# Minibinder mutations against a SKP1-like protein

The target was a SKP1-like protein from Mesangiospermae.

Target sequence: MASKKLILKSSDGDEFEIEESIAIQSGTIKNMIEDDYTLIPLPNVNTQKLILIIEYMKKHAEKTNSNEEDIKKFDKEFLKDKSYQNMFELLVAANYLHISDLMNLLYQTIANKIKNKSVNAVRQIFGIVNDYTPEEEERVREEHKWAHEGEEIDESLD

Starting binder sequence: MKMVRKELKKIKKWLQKRLAELRSSGKPSPELDKLILTSDILVGFIFAFVKFVEELEKKEQTEENVKEIIANEKAIVRPMPGLRQKIRQIKQF

Predicted complex (target, then binder):
């Protein structure tokens, strides 16, 4: 029996054909397939993110025991040049679609990038307004001084 | 360090309850949605480090494992001031 196809419709109204066997990586889409939907509207996923998610799912559908290095290389390249904002948006879309492997990849990638960041860098990356008084800032700095000792602190927003 | 992890878990519980209450209100707000989503992301990142530390603590405490625990505990502590500030922003809605 030939692979059954679905139509995914982005929040922008664009439609994408994809094989069921690929799309079941999304728990959300899998549930709709089980309910006999063949046109699946995704009101919380715009076209830009849907294109990326389809690319990810297609590559990961090729996964075997013999090509794990190819998949890891793809994942690294897939996220290599994405800004924090782009990765946050992709994570929101992956969460809505319940694509666990993509969510885990994004969490690990971002966590590794921020673990040595300064407090100020983290504030800027996550869009946090610094509303501490000077006294509060000094108290925070002293209480957390040990967390910054012995390590190269990264002030960049990269 | 157990006190920082205890504080983080308390903050996570409060934030998740608060986010659920705000989402159930039925009043759409792009600014509030952004605050909720970015706060949820930040909590998730901090908890990735908490989970990793908890798994390492179950293993034999070699010098390598102790160093890795300490590194991840620092990664939990550094974003905590920003997380507390995010909570303040949500409270203002």
């Amino acid at each position: 029996m030939a692979s059954k196809k679905l139509i995914l419709k982005s929040s922008d109204g664009d439609e994408f054909e994809i094989e069921e066997s690929i799309a079941i990586q999304s728990g959300t889409i899998k549930n709709m397939i089980e309910d006999d939907y063949t046109l699946i509207p995704l009101p919380n996923v715009n076209t830009q993110k849907l294109i990326l998610i389809i690319e990810y799912m297609k590559k990961h559908a090729e996964k075997t025991n013999s090509n794990e290095e190819d998949i890891k290389k793809f994942d690294k390249e897939f996220l290599k040049d994405k800004s924090y904002q782009n990765m946050f948006e992709l994570l929101v879309a992956a969460n809505y679609l319940h694509i666990s492997d993509l969510m885990n990849l994004l969490y690990q990638t971002i966590a590794n990038k921020i673990k040595n960041k300064s407090v100020n860098a983290v504030r800027q990356i996550f869009g946090i307004v610094n509303d501490y008084t000077p006294e509060e800032e000094e108290r925070v700095r002293e209480e957390h001084k040990w967390a910054h000792e012995g390590e190269e602190i990264d002030e960049s927003l990269d | 360090m157990k006190m920082v992890r205890k504080e983080l878990k308390k903050i996570k519980k409060w934030l998740q309850k608060r986010l659920a209450e705000l989402r159930s209100s039925g009043k759409p707000s792009p600014e509030l949605d952004k605050l909720i989503l970015t706060s949820d992301i930040l909590v998730g990142f901090i908890f990735a480090f908490v989970k990793f530390v908890e798994e390492l603590e179950k293993k034999e405490q070699t010098e390598e494992n102790v160093k890795e625990i300490i590194a991840n505990e620092k990664a939990i502590v550094r974003p905590m001031p920003g997380l507390r500030q995010k909570i303040r922003q949500i409270k203002q809605f």

All structures and binding outcomes here were predicted by computation, not measured.

## Binder helix 3 and the target's C-terminal region

Round 1 tried K74H in binder helix 3. The lysine lay against target W146 and A147 and hydrogen-bonded to the backbone of E149. The variant ranked worse than the starting design, which remained the incumbent, or best so far. No reliable binding pose emerged, so it could only be inferred that the shorter histidine failed to replace those contacts in this background.

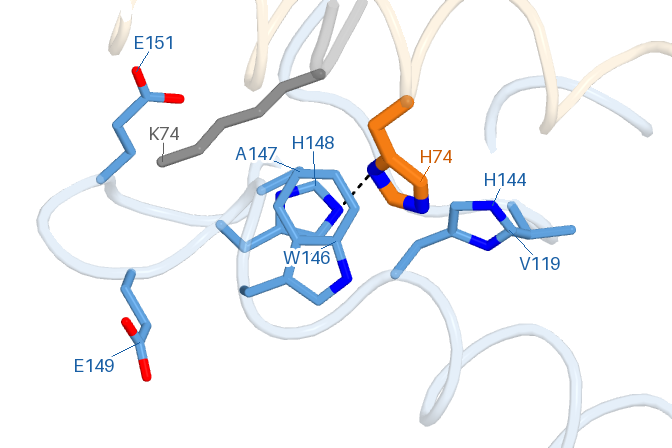
Binder K74H near target W146, A147 and E149, with the old side chain gray, the new one orange and target residues blue. Throughout, dashed lines are the polar contacts of just the one model drawn; only those that persist from model to model count as bonds in the text.

Round 2 paired I41V in helix 2 with Q85V in helix 3. The isoleucine touched target F88 and L91, while the glutamine hydrogen-bonded to target R123, N130 and D131 and rested on I128 and Y132. The pair was predicted to be damaging and could not be placed with confidence. Valine is smaller than isoleucine and lacks glutamine's hydrogen-bonding amide, so either mutation could have been responsible.

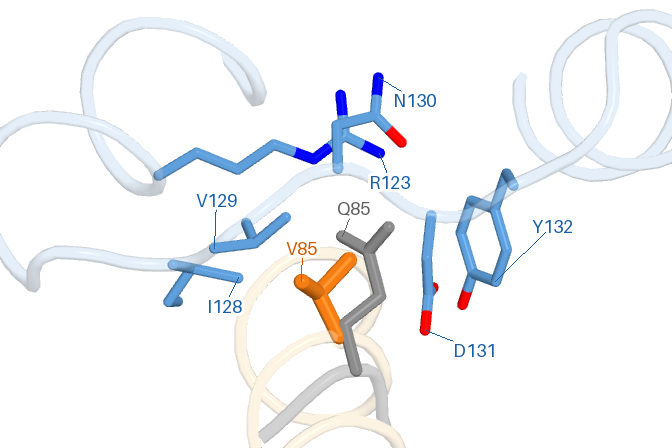
Binder Q85V, laid onto the earlier pose, near target R123, N130 and D131.

Round 3 combined R78P and P79K. Binder R78 hydrogen-bonded to the backbone of target K115 and A147, touched H148 and formed a salt bridge with E151; binder P79 only grazed target V122. The result was computed to be unfavorable, and its pose was uncertain. Proline cannot make arginine's bonds and may have distorted the helix, although its effect was not separated from that of P79K.

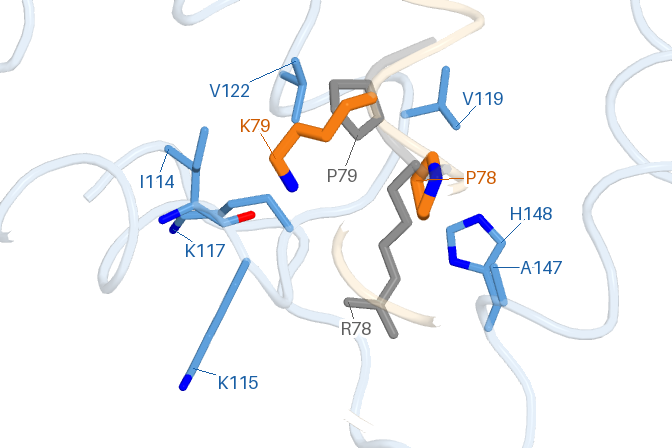
Binder R78P and P79K, laid onto the earlier pose, near target K115, V122 and A147.

Round 4 made K74W, replacing the lysine that contacted target W146, A147 and E149. It ranked worse and gave no dependable pose. A rigid indole may have been a poor substitute for a flexible chain that could both pack and reach the target backbone.

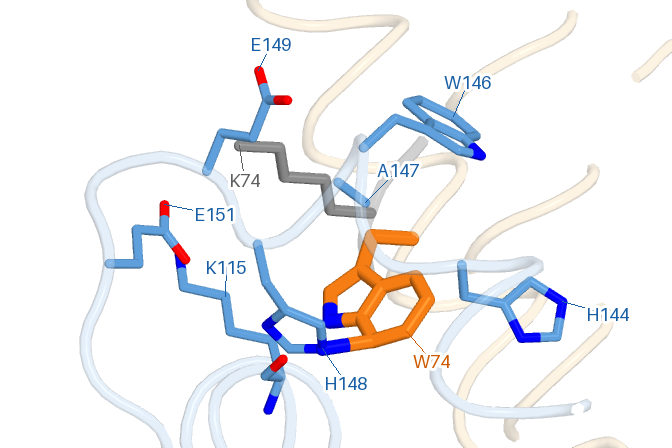
Binder K74W near target W146, A147 and E149.

Round 5 tested R78Y alone, at the arginine bonded to the backbone of target K115 and A147. The mutation was predicted to be damaging. Its contacts could not be assigned reliably, but tyrosine lacks arginine's charge and multiple hydrogen-bond donors, a plausible cost beside backbone carbonyls.

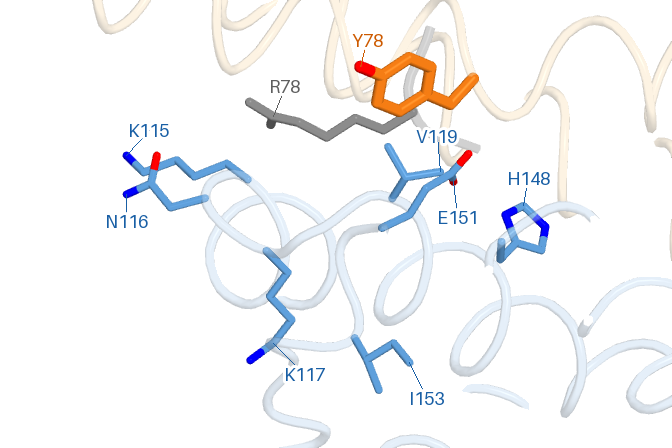
Binder R78Y near target K115, H148 and E151.

Round 6 brought A75Y and Q85F together. The alanine just brushed target K115, and the glutamine bonded to target R123, N130 and D131. This variant ranked worse, with no convincing pose, leaving the starting design as incumbent. Crowding by tyrosine or loss of the glutamine's bonds could each have explained it.

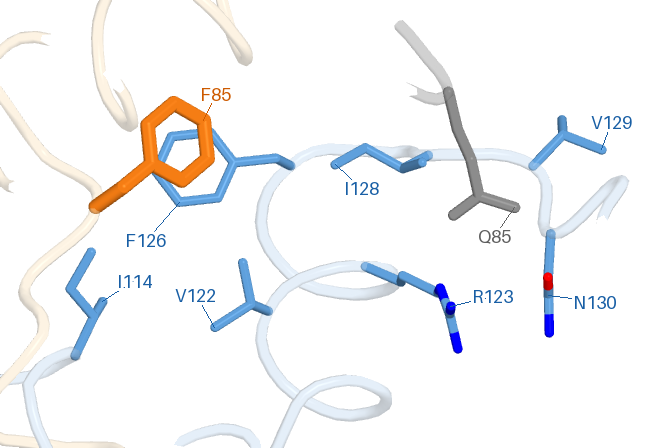
Binder Q85F, laid onto the earlier pose, near target R123, I128 and N130.

## Binder helix 2 and the hydrophobic patch

Round 7 introduced F45V in helix 2, where the phenylalanine contacted target F88, Y107, I110, I114 and F126. It ranked far better and became the incumbent. The valine sat against target I110, A111 and I114, while binder R78 lost its salt bridge to target E151. The ring may have been too bulky for the helix to settle against this patch, a reminder that touching more residues need not mean fitting better.

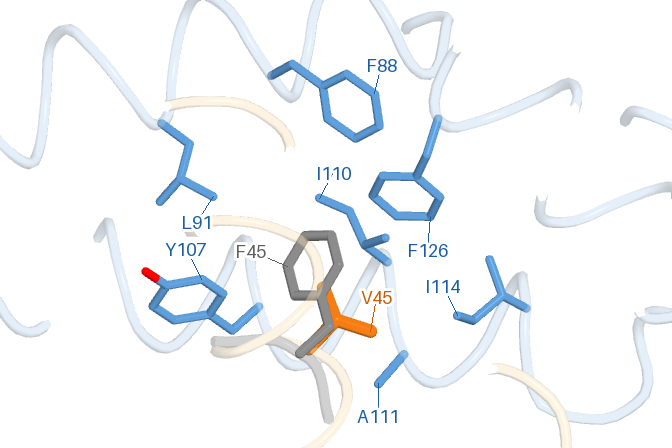
Binder F45V among target F88, Y107, I110, A111, I114 and F126.

## The far end of binder helix 3

Round 8 tried R88F, at a binder arginine that formed salt bridges with target D131 and E136 and leaned on Y132. It was predicted to be tolerated, ranking about level, and was not kept. The phenylalanine found no steady partner, suggesting that those salt bridges contributed little overall, perhaps because water competed for the charges.

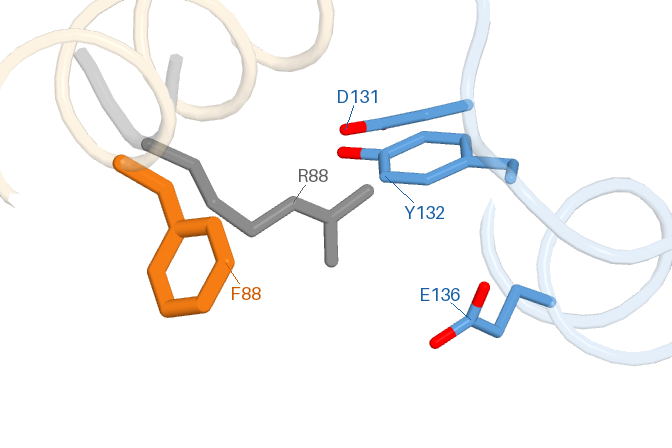
Binder R88F near target D131, Y132 and E136.

Round 9 made K86L. The lysine hydrogen-bonded to the backbone of target F126 and touched I128. The mutation was computed to be favorable and joined F45V in the incumbent. Leucine kept the contact with target I128, while binder Q85 lost its own. Elsewhere, binder T38 met target F126, binder P81 met target V119, and binder R78 bonded to the backbone of target K117. A nonpolar neighbor probably suited the target's isoleucine, though these distant adjustments may also have helped.

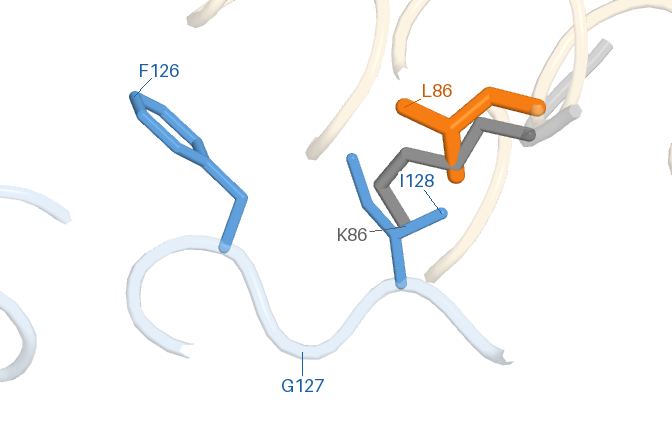
Binder K86L beside target F126, G127 and I128.

## The surface around target W146 and V119

Round 10 combined E73V and K74N. Binder E73 skimmed target W146. In the incumbent, binder K74 rested on target W146 and A147, bonded to the E149 backbone and formed a salt bridge with E151. The pair ranked far worse and was dropped. Neither new residue held a steady contact, the pose shifted, and binder R78 lost its bond to target K117, among other losses. Asparagine's short reach was a likely cause, but E73V could not be excluded.

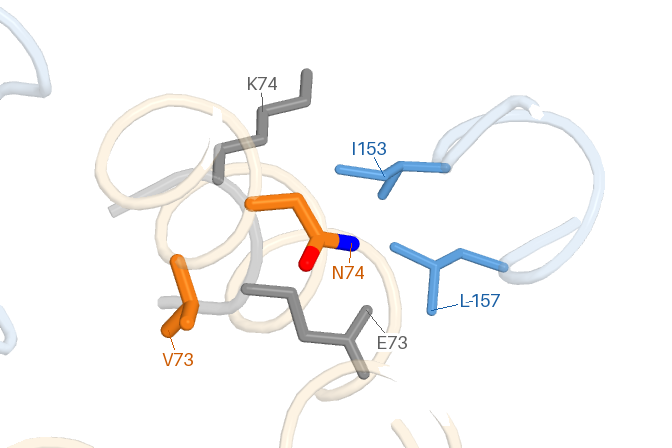
Binder K74N and E73V, with the old binder laid onto the new pose, near target I153 and L157.

Round 11 paired G44M in helix 2 with K74H. The glycine scarcely reached target Y107, while the lysine engaged target W146, A147, E149 and E151. The pair ranked about the same as the incumbent and was not retained. Methionine and binder V45 both packed against target Y107. Histidine still touched target W146 and A147 and hydrogen-bonded to E151 and the A147 backbone, while binder R78 regained its salt bridge. K74H was thus tolerated here, unlike in round 1, possibly because G44M compensated or because F45V and K86L had changed the context.

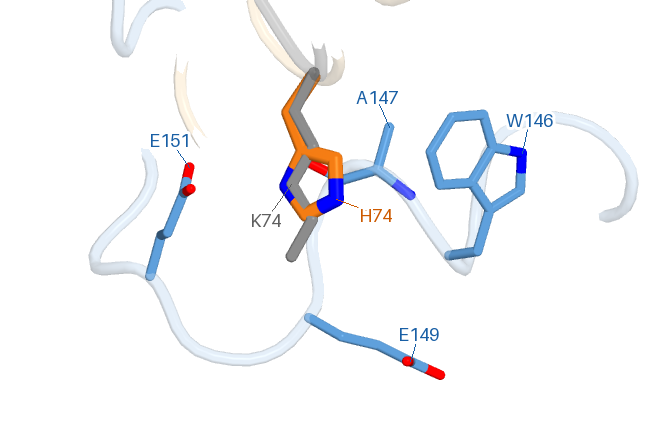
Binder K74H beside target W146, A147, E149 and E151.

Round 12 replaced two helix 3 prolines through P79N and P81I. Binder P79 grazed target V122; binder P81 touched target V119, V140 and H144, and its backbone bonded to Y132. The pair was predicted to be advantageous and was carried forward. Asparagine packed against target V122, and isoleucine against V119 and V140. Binder F52 gained contacts with target Q108 and N112, although binder K74 lost its salt bridge. Removing prolines may have given a more regular helix, but neither mutation could be credited alone.

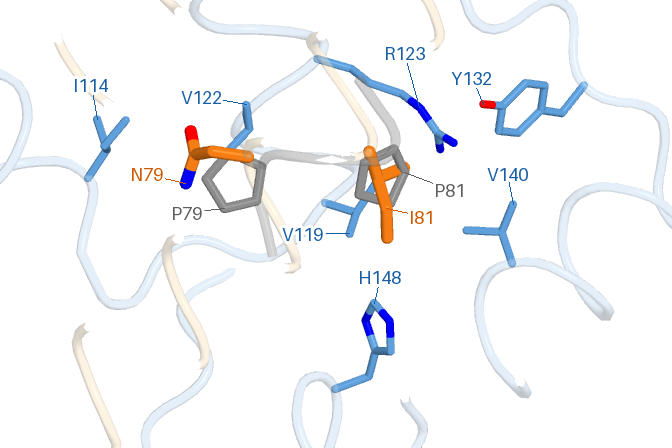
Binder P79N and P81I near target V119, V122, Y132 and V140.

Round 13 tested A71K with V77G. The alanine lightly touched target K115 and N116, and the valine lay against target H144, W146 and A147. The combination was computed to be neutral, so the incumbent stood. Both new residues made only glancing contacts. New packing by binder N72, R78 and I81, against target K115, A147 and H144 respectively, may have offset the missing valine.

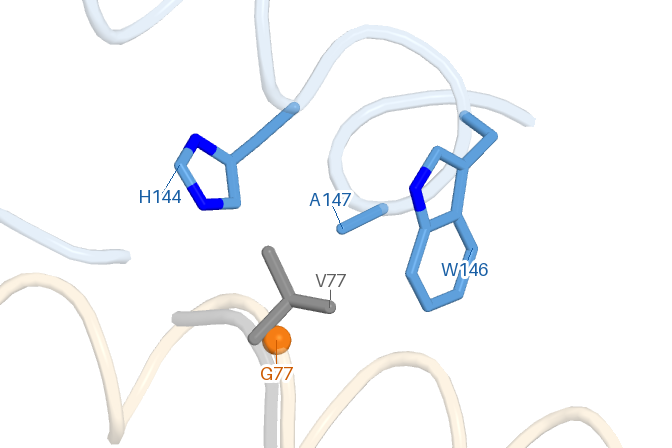
Binder V77G near target H144, W146 and A147.

## Polar contacts at target K115 and D131

Round 14 introduced N72D in helix 3, where the asparagine brushed target K115. It ranked about level and was not adopted. Aspartate formed a salt bridge with that lysine, while binder E73 gained contact with target W146 and binder V77 lost it. The new charge pair may have only repaid the cost of shedding water.

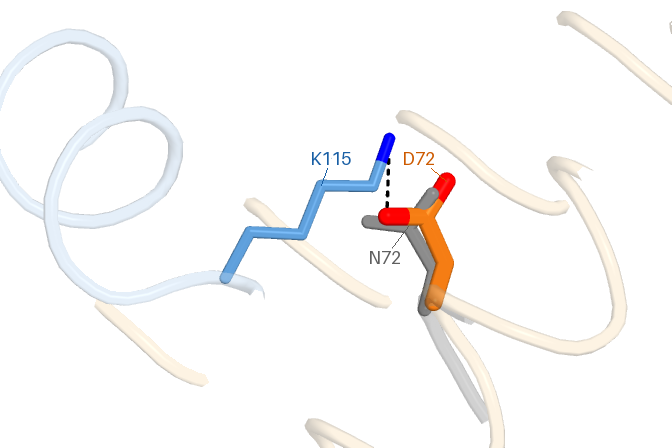
Binder N72D beside target K115.

Round 15 tried Q89K near the end of helix 3. The glutamine bonded to the backbone of target V129 and touched D131. The mutation was predicted to be tolerated, without a gain, and the incumbent stayed. Lysine made no lasting contact, suggesting that this position contributed little.

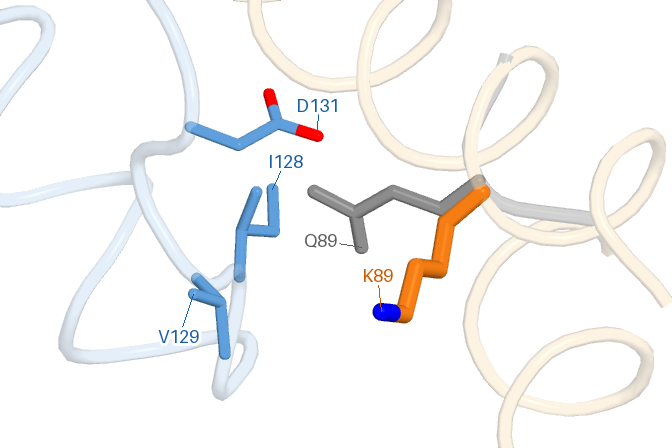
Binder Q89K near target I128, V129 and D131.

## The whole interface

The best design carried F45V, P79N, P81I and K86L. It ranked far better than the start, with a confidently predicted interface.

Final binder sequence: MKMVRKELKKIKKWLQKRLAELRSSGKPSPELDKLILTSDILVGVIFAFVKFVEELEKKEQTEENVKEIIANEKAIVRNMIGLRQLIRQIKQF

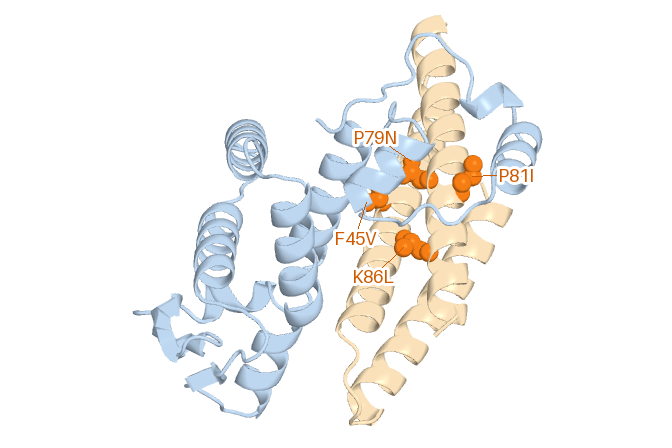
The final complex, with the target pale blue, the binder pale orange and side chains that differ from the start as orange spheres.

On binder helix 2, the predictions favored a nonpolar face, with compact valine rather than phenylalanine at position 45 against target I110, A111 and I114. Binder I41, L42, F49 and F52 supplied surrounding packing. On helix 3, they favored leucine at 86 beside target I128, and N79 with I81 in place of prolines against target V122, V119 and V140.

The favored polar contacts came from long binder side chains: K74 and R78 reaching the target backbone, and Q85 bonding to target R123, N130 and D131, although Q85 was only ever changed in pairs. The predictions argued against tryptophan at 74 and tyrosine at 78 and, less directly, against asparagine at 74, proline at 78 and nonpolar residues at 85. Histidine at 74 depended on context. Binder positions 72, 88 and 89 were more forgiving, as adding or removing polar contacts there left the predicted ranking about the same.